User: How does an antibody grip a patch that mixes positive charges, histidines and tyrosines on short strands and loops? The target is a DUF6431 domain-containing protein from Moorella.

Target sequence: MQLIFYTTVSPEEYCRQGKNFPFPKLDYCPNCRIKVPPQKHGFFDRNAITADFSGRILIRRYYCQYCHTTFSYLPSFCLPHFQYWLE

Starting antibody Fv: VH: EVQLVESGGGLVKPGGSLRLSCAASGFTVDDYYMHWVRQAPGKGLEWVSSIDRYDDDTYYADSVKGRFTISRDNSGNSLFLQMNSLRVEDTAVYYCARLNEREDDSGHYEYFDNWGQGTLVTVSS VL: QSVLTQTPSASGTPGQRVTISCSGSRSNIGYSGAYWFQQFPGAAPQLLIYRDDKRPSGVPARFSGSKSDTSASLAISGLRSEDEAHYYCAAWDGSRNAWVFGGGTKVTVL

A model of the two together, with the target as the first chain:
């Protein structure tokens, strides 16, 4: 499952900050709506290629122990095309 | 093949400090959530601290916050627990434990699959 | 004091069924489900049941778990002398952001 968070931070700056990026907090599970913050579940990295950027980005992951769902927390500059980041 | 071996326990006076080590083999310590769980003599299990994989986020039981520090050294494949300002109620066997994960069509599951033998910490005057 | 409440002891004769209870809350058993560990004297705990009713490979089918709302049970059918041990329930507590354990149940085989 994928989540998008809004950011005005450029892809270059996002990459520079890496795992120190101040990801917006999740106060509840976006899948099952339980009001318990999902557990942090590490990162994975992807190549990211856009017209103005080429590099690797870290994607924050979460896990909800209630509904057993993992999800990826993507920055809004991945919109509208998910495939740009996966390729 | 997977083994966890704790060391560094011993006798210490209240207010003292002690550093526990957990040597891991058969896996890379940075790839797993790692935990310290303790058991006072004749009592039940109590979770103490955890360290997240990759991002080194740390978590502590309220009873040890500000006094204990969990860390790891990936070059030596080891987990540590620095214990400061020790109290008599910290007397326990301290276990190092690995949280493993399994995923199937029904969901994602996490569980403690490997524990060390434990190391005894005695806090006494 | 343990966050999860277990009765301190249970007993049975060989072949009987023994049930152990564990009481929690919406933030722990009602959230993550229940986990069960077996601990023999002088040994580390071993996982017996995960997520309410799931058995890892190698755990005999006579061990079974269940959950109802915020409480969990472990049943041992066909009780054997080698089942004499301490049994602990556990859960992830989503509001404490921590693992929580019960105080344990000593099972005695008569």
């Amino acid at each position: 499952m994928q989540l998008i968070f809004y950011t005005t931070v450029s892809p270059e700056e996002y990459c520079r900050q890496g795992k120190n990026f101040p990801f917006p907090k999740l106060d509840y599970c976006p899948n099952c709506r339980i009001k318990v913050p999902p557990q942090k579940h590490g990162f994975f990295d992807r190549n990211a290629i856009t017209a103005d950027f080429s590099g690797r980005i870290l994607i924050r992951r979460y896990y909800c122990q209630y509904c057993h769902t993992t999800f990826s927390y993507l920055p809004s500059f991945c919109l509208p095309h998910f495939q740009y980041w996966l390729e | 093949e997977v083994q966890l071996v704790e060391s560094g326990g011993g006798l210490v006076k209240p207010g003292g400090s002690l550093r526990l080590s957990c040597a891991a083999s058969g896996f890379t310590v940075d790839d797993y959530y790692m935990h310290w769980v303790r058991q006072a003599p004749g009592k039940g299990l109590e979770w103490v601290s955890s360290i997240d994989r990759y991002d080194d986020d740390t978590y502590y039981a309220d009873s040890v916050k500000g006094r204990f520090t969990i860390s790891r050294d990936n070059s030596g494949n080891s987990l540590f627990l620095q214990m400061n300002s020790l109290r008599v109620e910290d007397t326990a066997v301290y276990y190092c434990a690995r949280l493993n994960e399994r995923e199937d069509d029904s969901g994602h599951y996490e569980y403690f699959d490997n524990w060390g033998q434990g190391t005894l910490v005695t806090v006494s005057s | 004091q343990s966050v999860l409440t277990q009765t301190p002891s249970a007993s049975g004769t060989p072949g009987q069924r023994v049930t152990i209870s564990c009481s929690g809350s919406r933030s722990n058993i009602g959230y993550s489900g229940a986990y069960w560990f077996q601990q023999f004297p002088g040994a580390a705990p071993q996982l017996l049941i995960y997520r309410d009713d799931k058995r890892p490979s190698g755990v005999p089918a006579r061990f079974s778990g269940s959950k109802s709302d915020t409480s969990a049970s472990l049943a041992i059918s066909g009780l054997r002398s080698e089942d004499e041990a301490h049994y602990y329930c556990a859960a992830w507590d989503g509001s404490r952001n921590a693992w929580v354990f019960g105080g344990g149940t000593k099972v005695t085989v008569l």

Model: It has to pair charges, satisfy polar groups and cover greasy surface all at once. The structures and outcomes here are model predictions, plausible but never measured. Numbering is sequential along each chain. HC and LC mark the binder's heavy and light chains, and residues without a prefix belong to the target.

User: HC E101 hydrogen-bonds to H41, and LC Y31 lies against I34, V36, Q65 and Y66. What do HC E101P and LC Y31F do together?

Model: Predicted affinity falls, and the binding position becomes uncertain. Proline cannot make the glutamate's bond and phenylalanine lacks the hydroxyl, so either could be responsible.

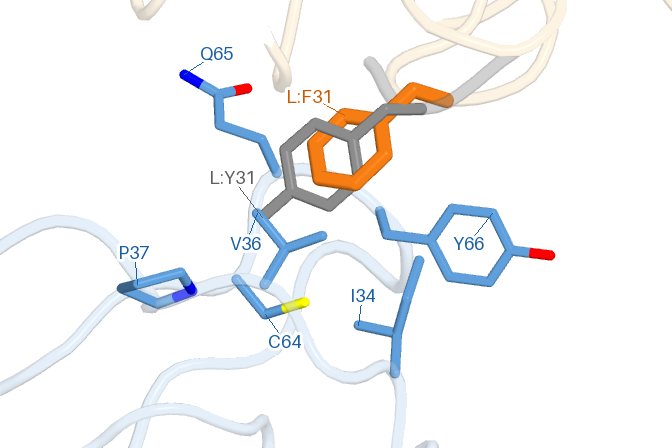
LC Y31F near I34, V36, Q65 and Y66, with the old side chain gray, the new one orange and target residues blue. These views use one predicted model apiece and draw its polar contacts as dashes; some don't hold up in repeat predictions, and the text doesn't count them.

User: What about LC Y31R alone, at that same patch?

Model: It is predicted to be damaging, with no reliable placement. A flexible, charged chain probably covers I34 and V36 less well than tyrosine does.

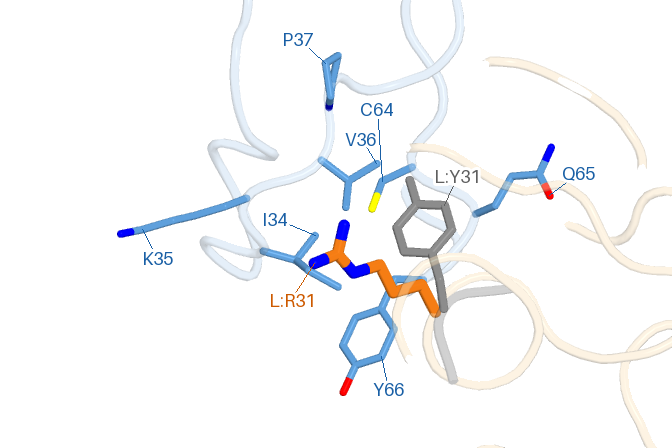
LC Y31R overlaid on the parent pose, near I34, V36 and Y66.

User: HC D55 touches F43 and forms a salt bridge with R60. How does HC D55N fare?

Model: The mutation is predicted to be tolerated. Asparagine loses the bridge but rests against F43 and K19, suggesting that this particular charge is dispensable.

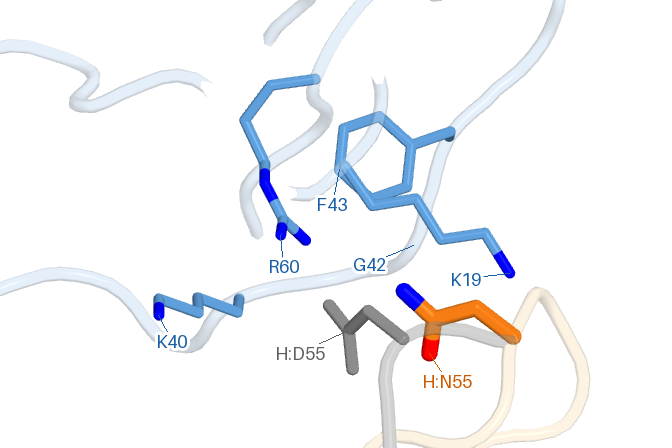
HC D55N with K19, F43 and R60.

User: HC Y54 makes a backbone hydrogen bond to K19. And HC Y54I?

Model: Predicted affinity holds steady. Isoleucine keeps the bond, as a main-chain contact needs no ring.

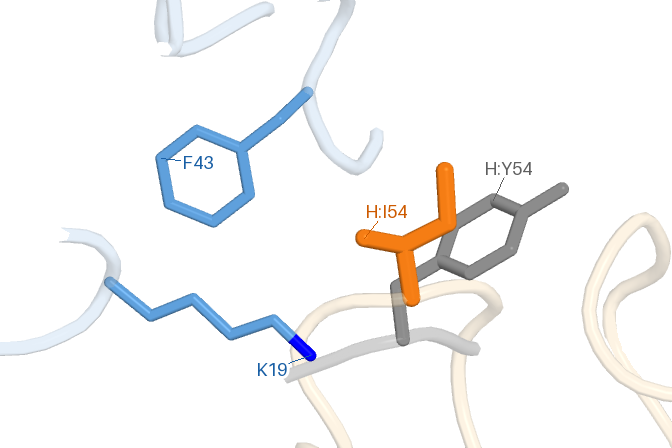
HC Y54I beside K19 and F43.

User: HC Y109 leans on H68. What happens with HC Y109R?

Model: Predicted affinity falls, and the model cannot settle on a complex. The histidine may prefer an aromatic neighbor to a positive one.

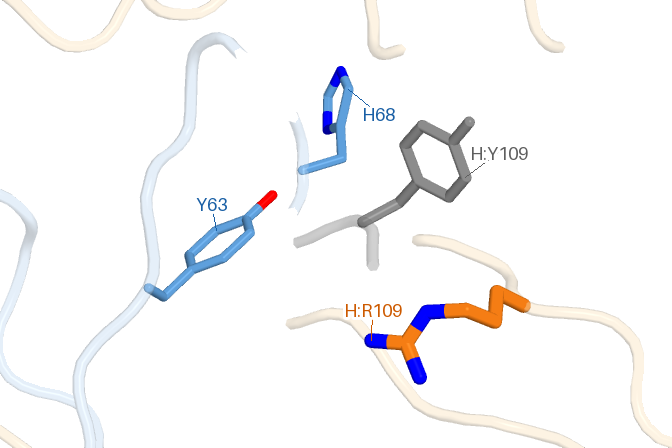
HC Y109R overlaid on the parent pose, near Y63 and H68.

User: HC Y54 bonds to K19, and HC D57 pairs with K40. What about HC Y54H with HC D57E?

Model: Predicted affinity rises, and this mutant becomes the parent sequence. Both contacts persist, so they leave the gain unexplained. Glutamate's longer reach might suit K40, but neither mutation is tested alone.

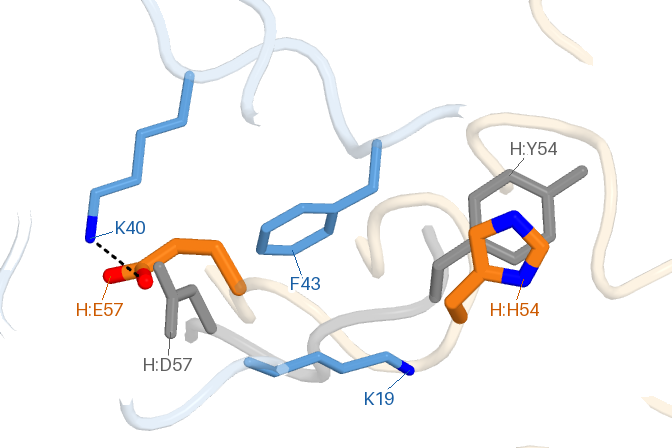
HC Y54H and HC D57E with K19, K40 and F43.

User: HC R53 bonds to H41 but sits near the like-charged R61. HC H108 touches Y63 and T70 and makes backbone bonds to Y63 and H68. How do HC R53P and HC H108L fare?

Model: The pair is predicted to be damaging, leaving no trustworthy pose. Proline removes the repulsion but also the bonding side chain, while leucine may fit poorly between hydroxyl-bearing residues. Their effects cannot be separated.

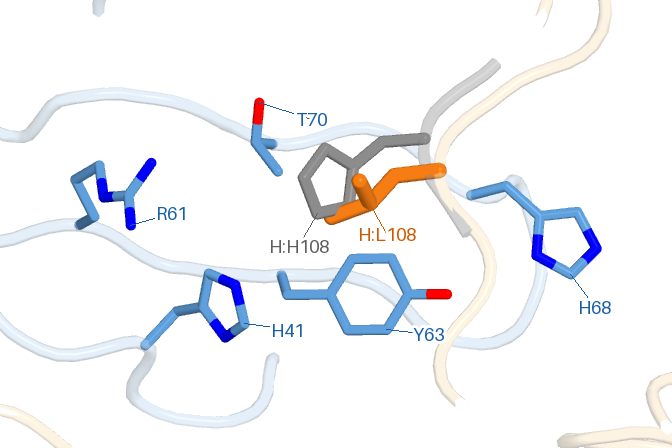
HC H108L near Y63, H68 and T70.

User: In this parent, HC H54 bonds to K19 and HC D56 pairs with R60. What follows from HC H54W and HC D56W?

Model: Predicted affinity falls. HC W54 trades K19 for H41 and G42, and HC W56 only grazes K19. HC D55 takes over R60, but HC R53 loses its H41 bond. Two bulky rings probably disturb this polar loop.

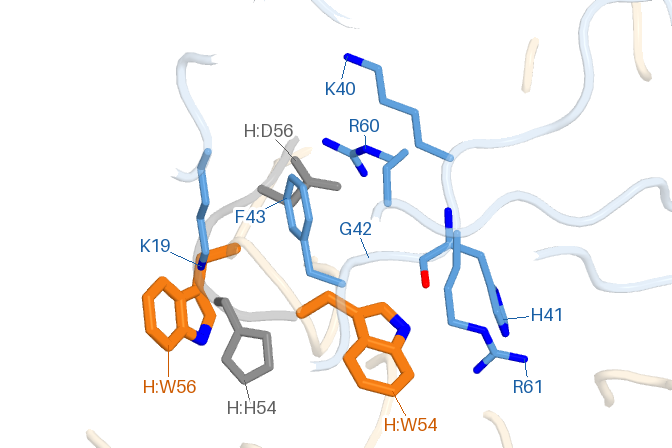
HC H54W and HC D56W among K19, H41, G42 and R60.

User: HC Y109 meets H68, and LC Y31 covers the I34 and V36 patch. What about HC Y109M plus LC Y31H?

Model: Predicted affinity falls sharply, and no dependable complex emerges. Methionine has no ring and histidine offers a smaller, more polar one, so both contacts may suffer.

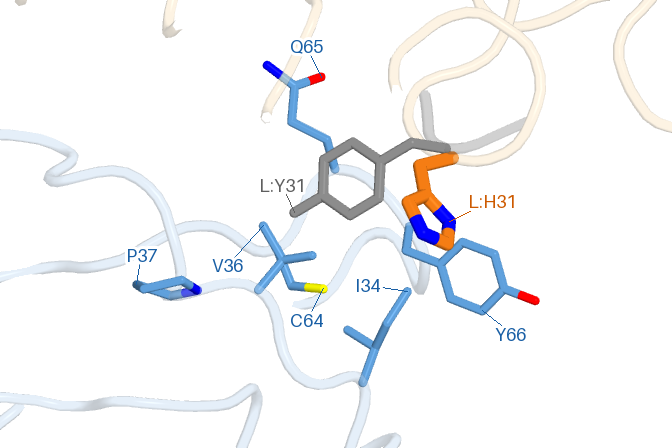
LC Y31H overlaid on the parent pose, near I34, V36 and Y66.

User: HC H108 lies along Y63, H68 and T70, while LC W92 touches Q39 and Q65. What do HC H108G and LC W92Y do?

Model: Together they are predicted to be tolerated, and the parent sequence stays. The glycine makes no lasting contact, while the tyrosine keeps both glutamines. The binder shifts: HC Y33 and HC H54 gain bonds to the backbone of K40 and F43, and HC D52 replaces HC D56 at R60. HC E110 leaves Y63, and LC R51 loses its Q65 bond. Gains and losses may cancel.

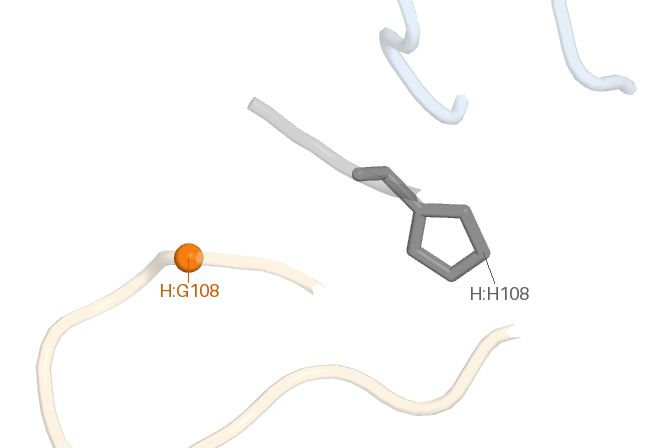
HC H108G, with the old binder overlaid on the new pose and no target residue close enough to draw.

User: And HC H108D alone, at that site beside Y63 and T70?

Model: It is predicted to be severely damaging, with the pose left in doubt. Aspartate loses the ring's packing and may put a charge where water is scarce.

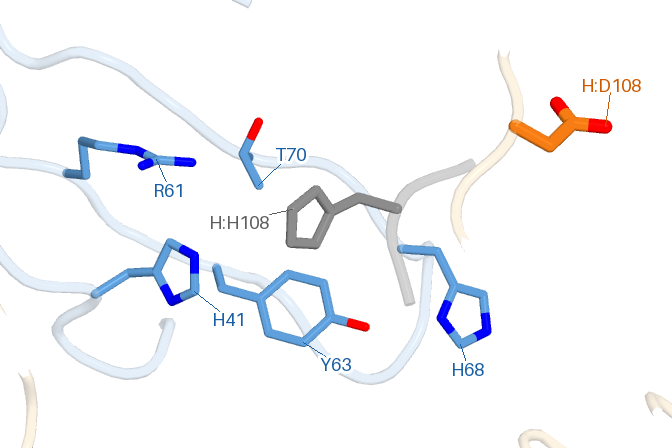
HC H108D overlaid on the parent pose, near Y63, H68 and T70.

User: HC H54 bonds to K19, and HC E101 to H41. How about HC H54Y with HC E101D?

Model: Predicted affinity falls. Both bonds survive, and the tyrosine adds contact with G42 and F43. However, HC R53 loses its H41 bond, LC R51 loses its Y66 bond, and R60 passes from HC D56 to HC D55. The shorter acid or the larger ring may strain the wider network.

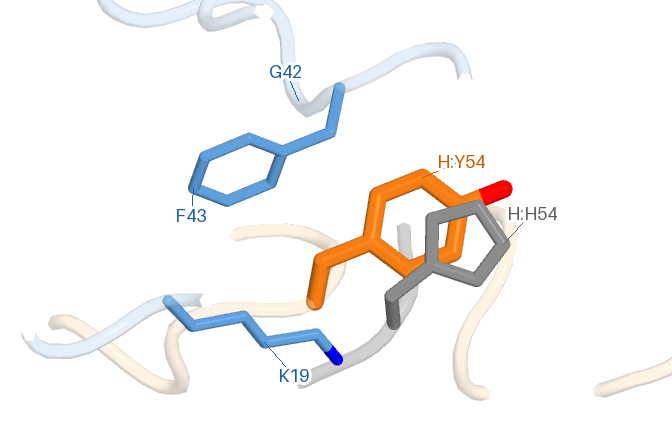
HC H54Y with K19, G42 and F43.

User: HC D52 only brushes K40, H41 and G42, while HC R53 bonds to H41 near R61. What of HC D52M and HC R53A?

Model: Predicted affinity falls steeply, and the binder has no clear placement. Removing both polar side chains probably leaves this polar stretch short of partners.

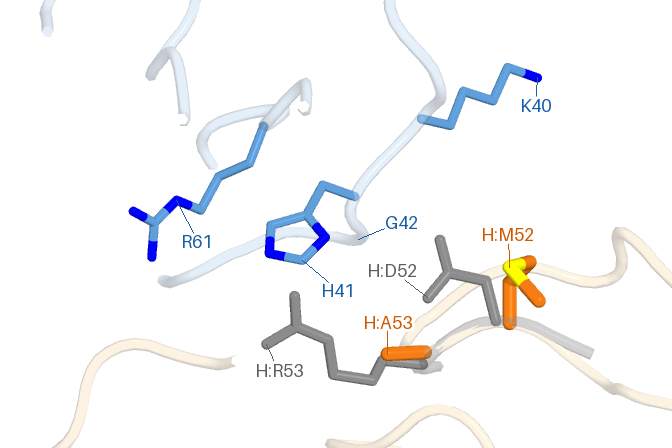
HC D52M and HC R53A near K40, H41, G42 and R61.

User: LC W92 rests against Q39 and Q65. What does LC W92Y do by itself?

Model: It is predicted to be strongly advantageous, and this mutant becomes the parent sequence. Tyrosine keeps both contacts. HC Y33 gains a bond to the K40 backbone, and HC D52 meets H41 and takes R60 from HC D56. The smaller ring may let the heavy chain seat better. By comparison, HC H108G apparently erased this benefit in the earlier pair.

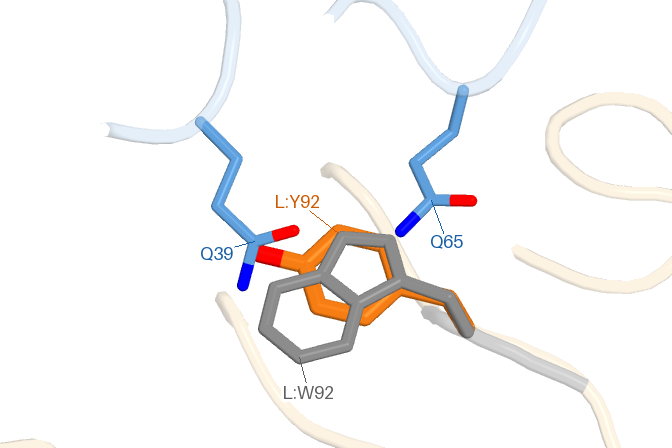
LC W92Y with Q39 and Q65.

User: LC Y31 still lies against I34, V36, Q65 and Y66. What about LC Y31F alone?

Model: Predicted affinity falls sharply, without a convincing pose. Only the hydroxyl is removed, so it seems important, although the parent shows no hydrogen bond to the target that explains why.

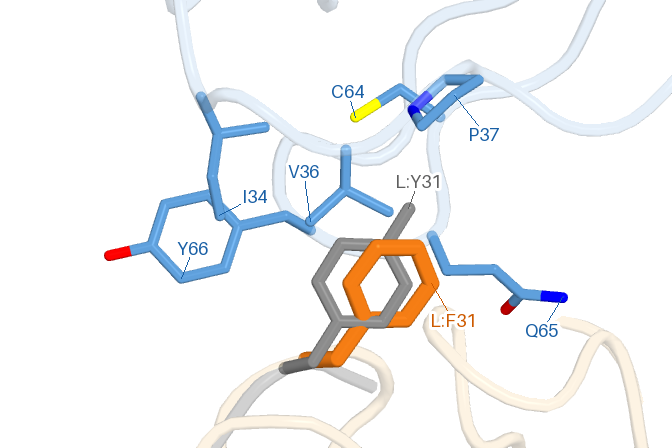
LC Y31F overlaid on the parent pose, near I34, V36, Q65 and Y66.

User: HC R53 now rests on H41. LC R51 touches H68 and bonds to it and to the Y66 backbone. How do HC R53K and LC R51H fare?

Model: Predicted affinity rises, making this mutant the parent sequence. The lysine both touches and bonds to H41, and the histidine holds H68 but releases Y66. HC H108 gains a backbone bond to H68, while HC Y33 and HC E110 lose bonds to Q39 and H41. Smaller side chains may fit the two target histidines better, though the credit cannot be divided.

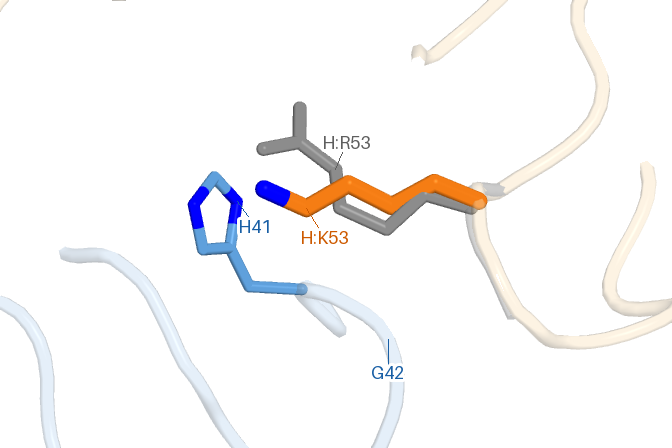
HC R53K beside H41 and G42.

User: HC K53 bonds to H41, and HC E57 packs and pairs with K40. What happens with HC K53Y and HC E57D?

Model: The combination is predicted to be highly damaging. Tyrosine lies on H41 and G42 without the bond, and aspartate keeps the salt bridge but loses the packing. HC E110 regains H41, yet HC D52 loses H41, G42 and R60. The ring may displace that neighbor, and the shorter acid could contribute.

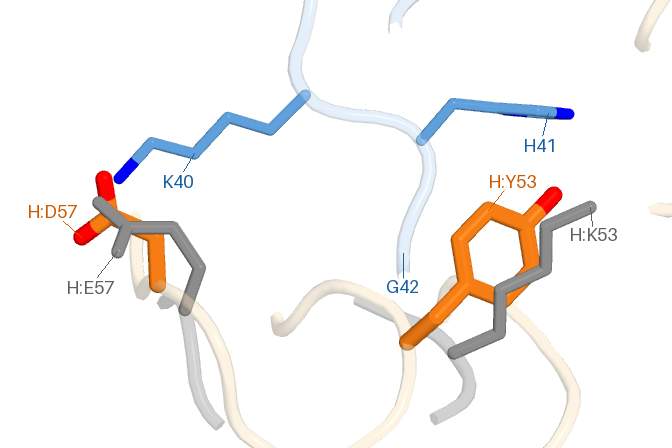
HC K53Y and HC E57D with K40, H41 and G42.

User: Which design is best overall, and what does this target want?

Model: The best carries HC R53K, HC Y54H, HC D57E, LC R51H and LC W92Y. Its predicted affinity is far above the start's, with a confidently modelled interface.

Final sequence: VH: EVQLVESGGGLVKPGGSLRLSCAASGFTVDDYYMHWVRQAPGKGLEWVSSIDKHDDETYYADSVKGRFTISRDNSGNSLFLQMNSLRVEDTAVYYCARLNEREDDSGHYEYFDNWGQGTLVTVSS VL: QSVLTQTPSASGTPGQRVTISCSGSRSNIGYSGAYWFQQFPGAAPQLLIYHDDKRPSGVPARFSGSKSDTSASLAISGLRSEDEAHYYCAAYDGSRNAWVFGGGTKVTVL

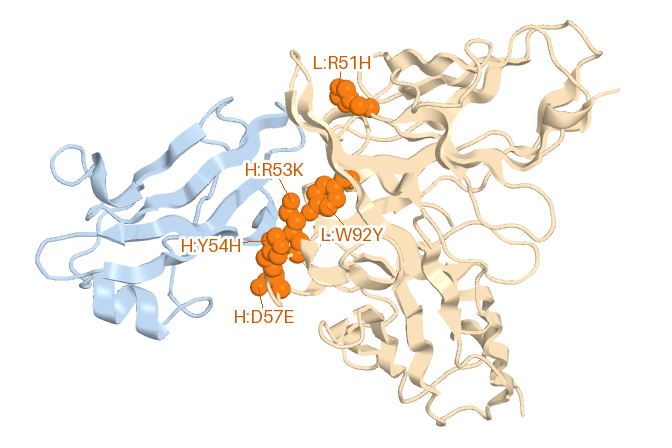
The final complex, with the target pale blue, the binder pale orange and side chains changed from the start as orange spheres.

The predictions favor a polar heavy-chain face along K40 to F43: HC D52 for R60, HC E57 for K40, and HC K53 and HC E101 for H41, with HC H54 reaching K19 and F43. Support for these choices comes mostly from paired mutations, and the charge on HC D55 appeared optional when tested.

Elsewhere they favor rings: LC Y31, hydroxyl included, over I34 and V36, LC Y92 against Q39 and Q65, HC H108 along Y63 and T70, and HC Y109 and LC H51 around H68. They argue against replacing LC Y31, putting an acid at HC 108 or arginine at HC 109, and filling HC 52 to 56 with bulky or nonpolar side chains at the cost of its polar contacts.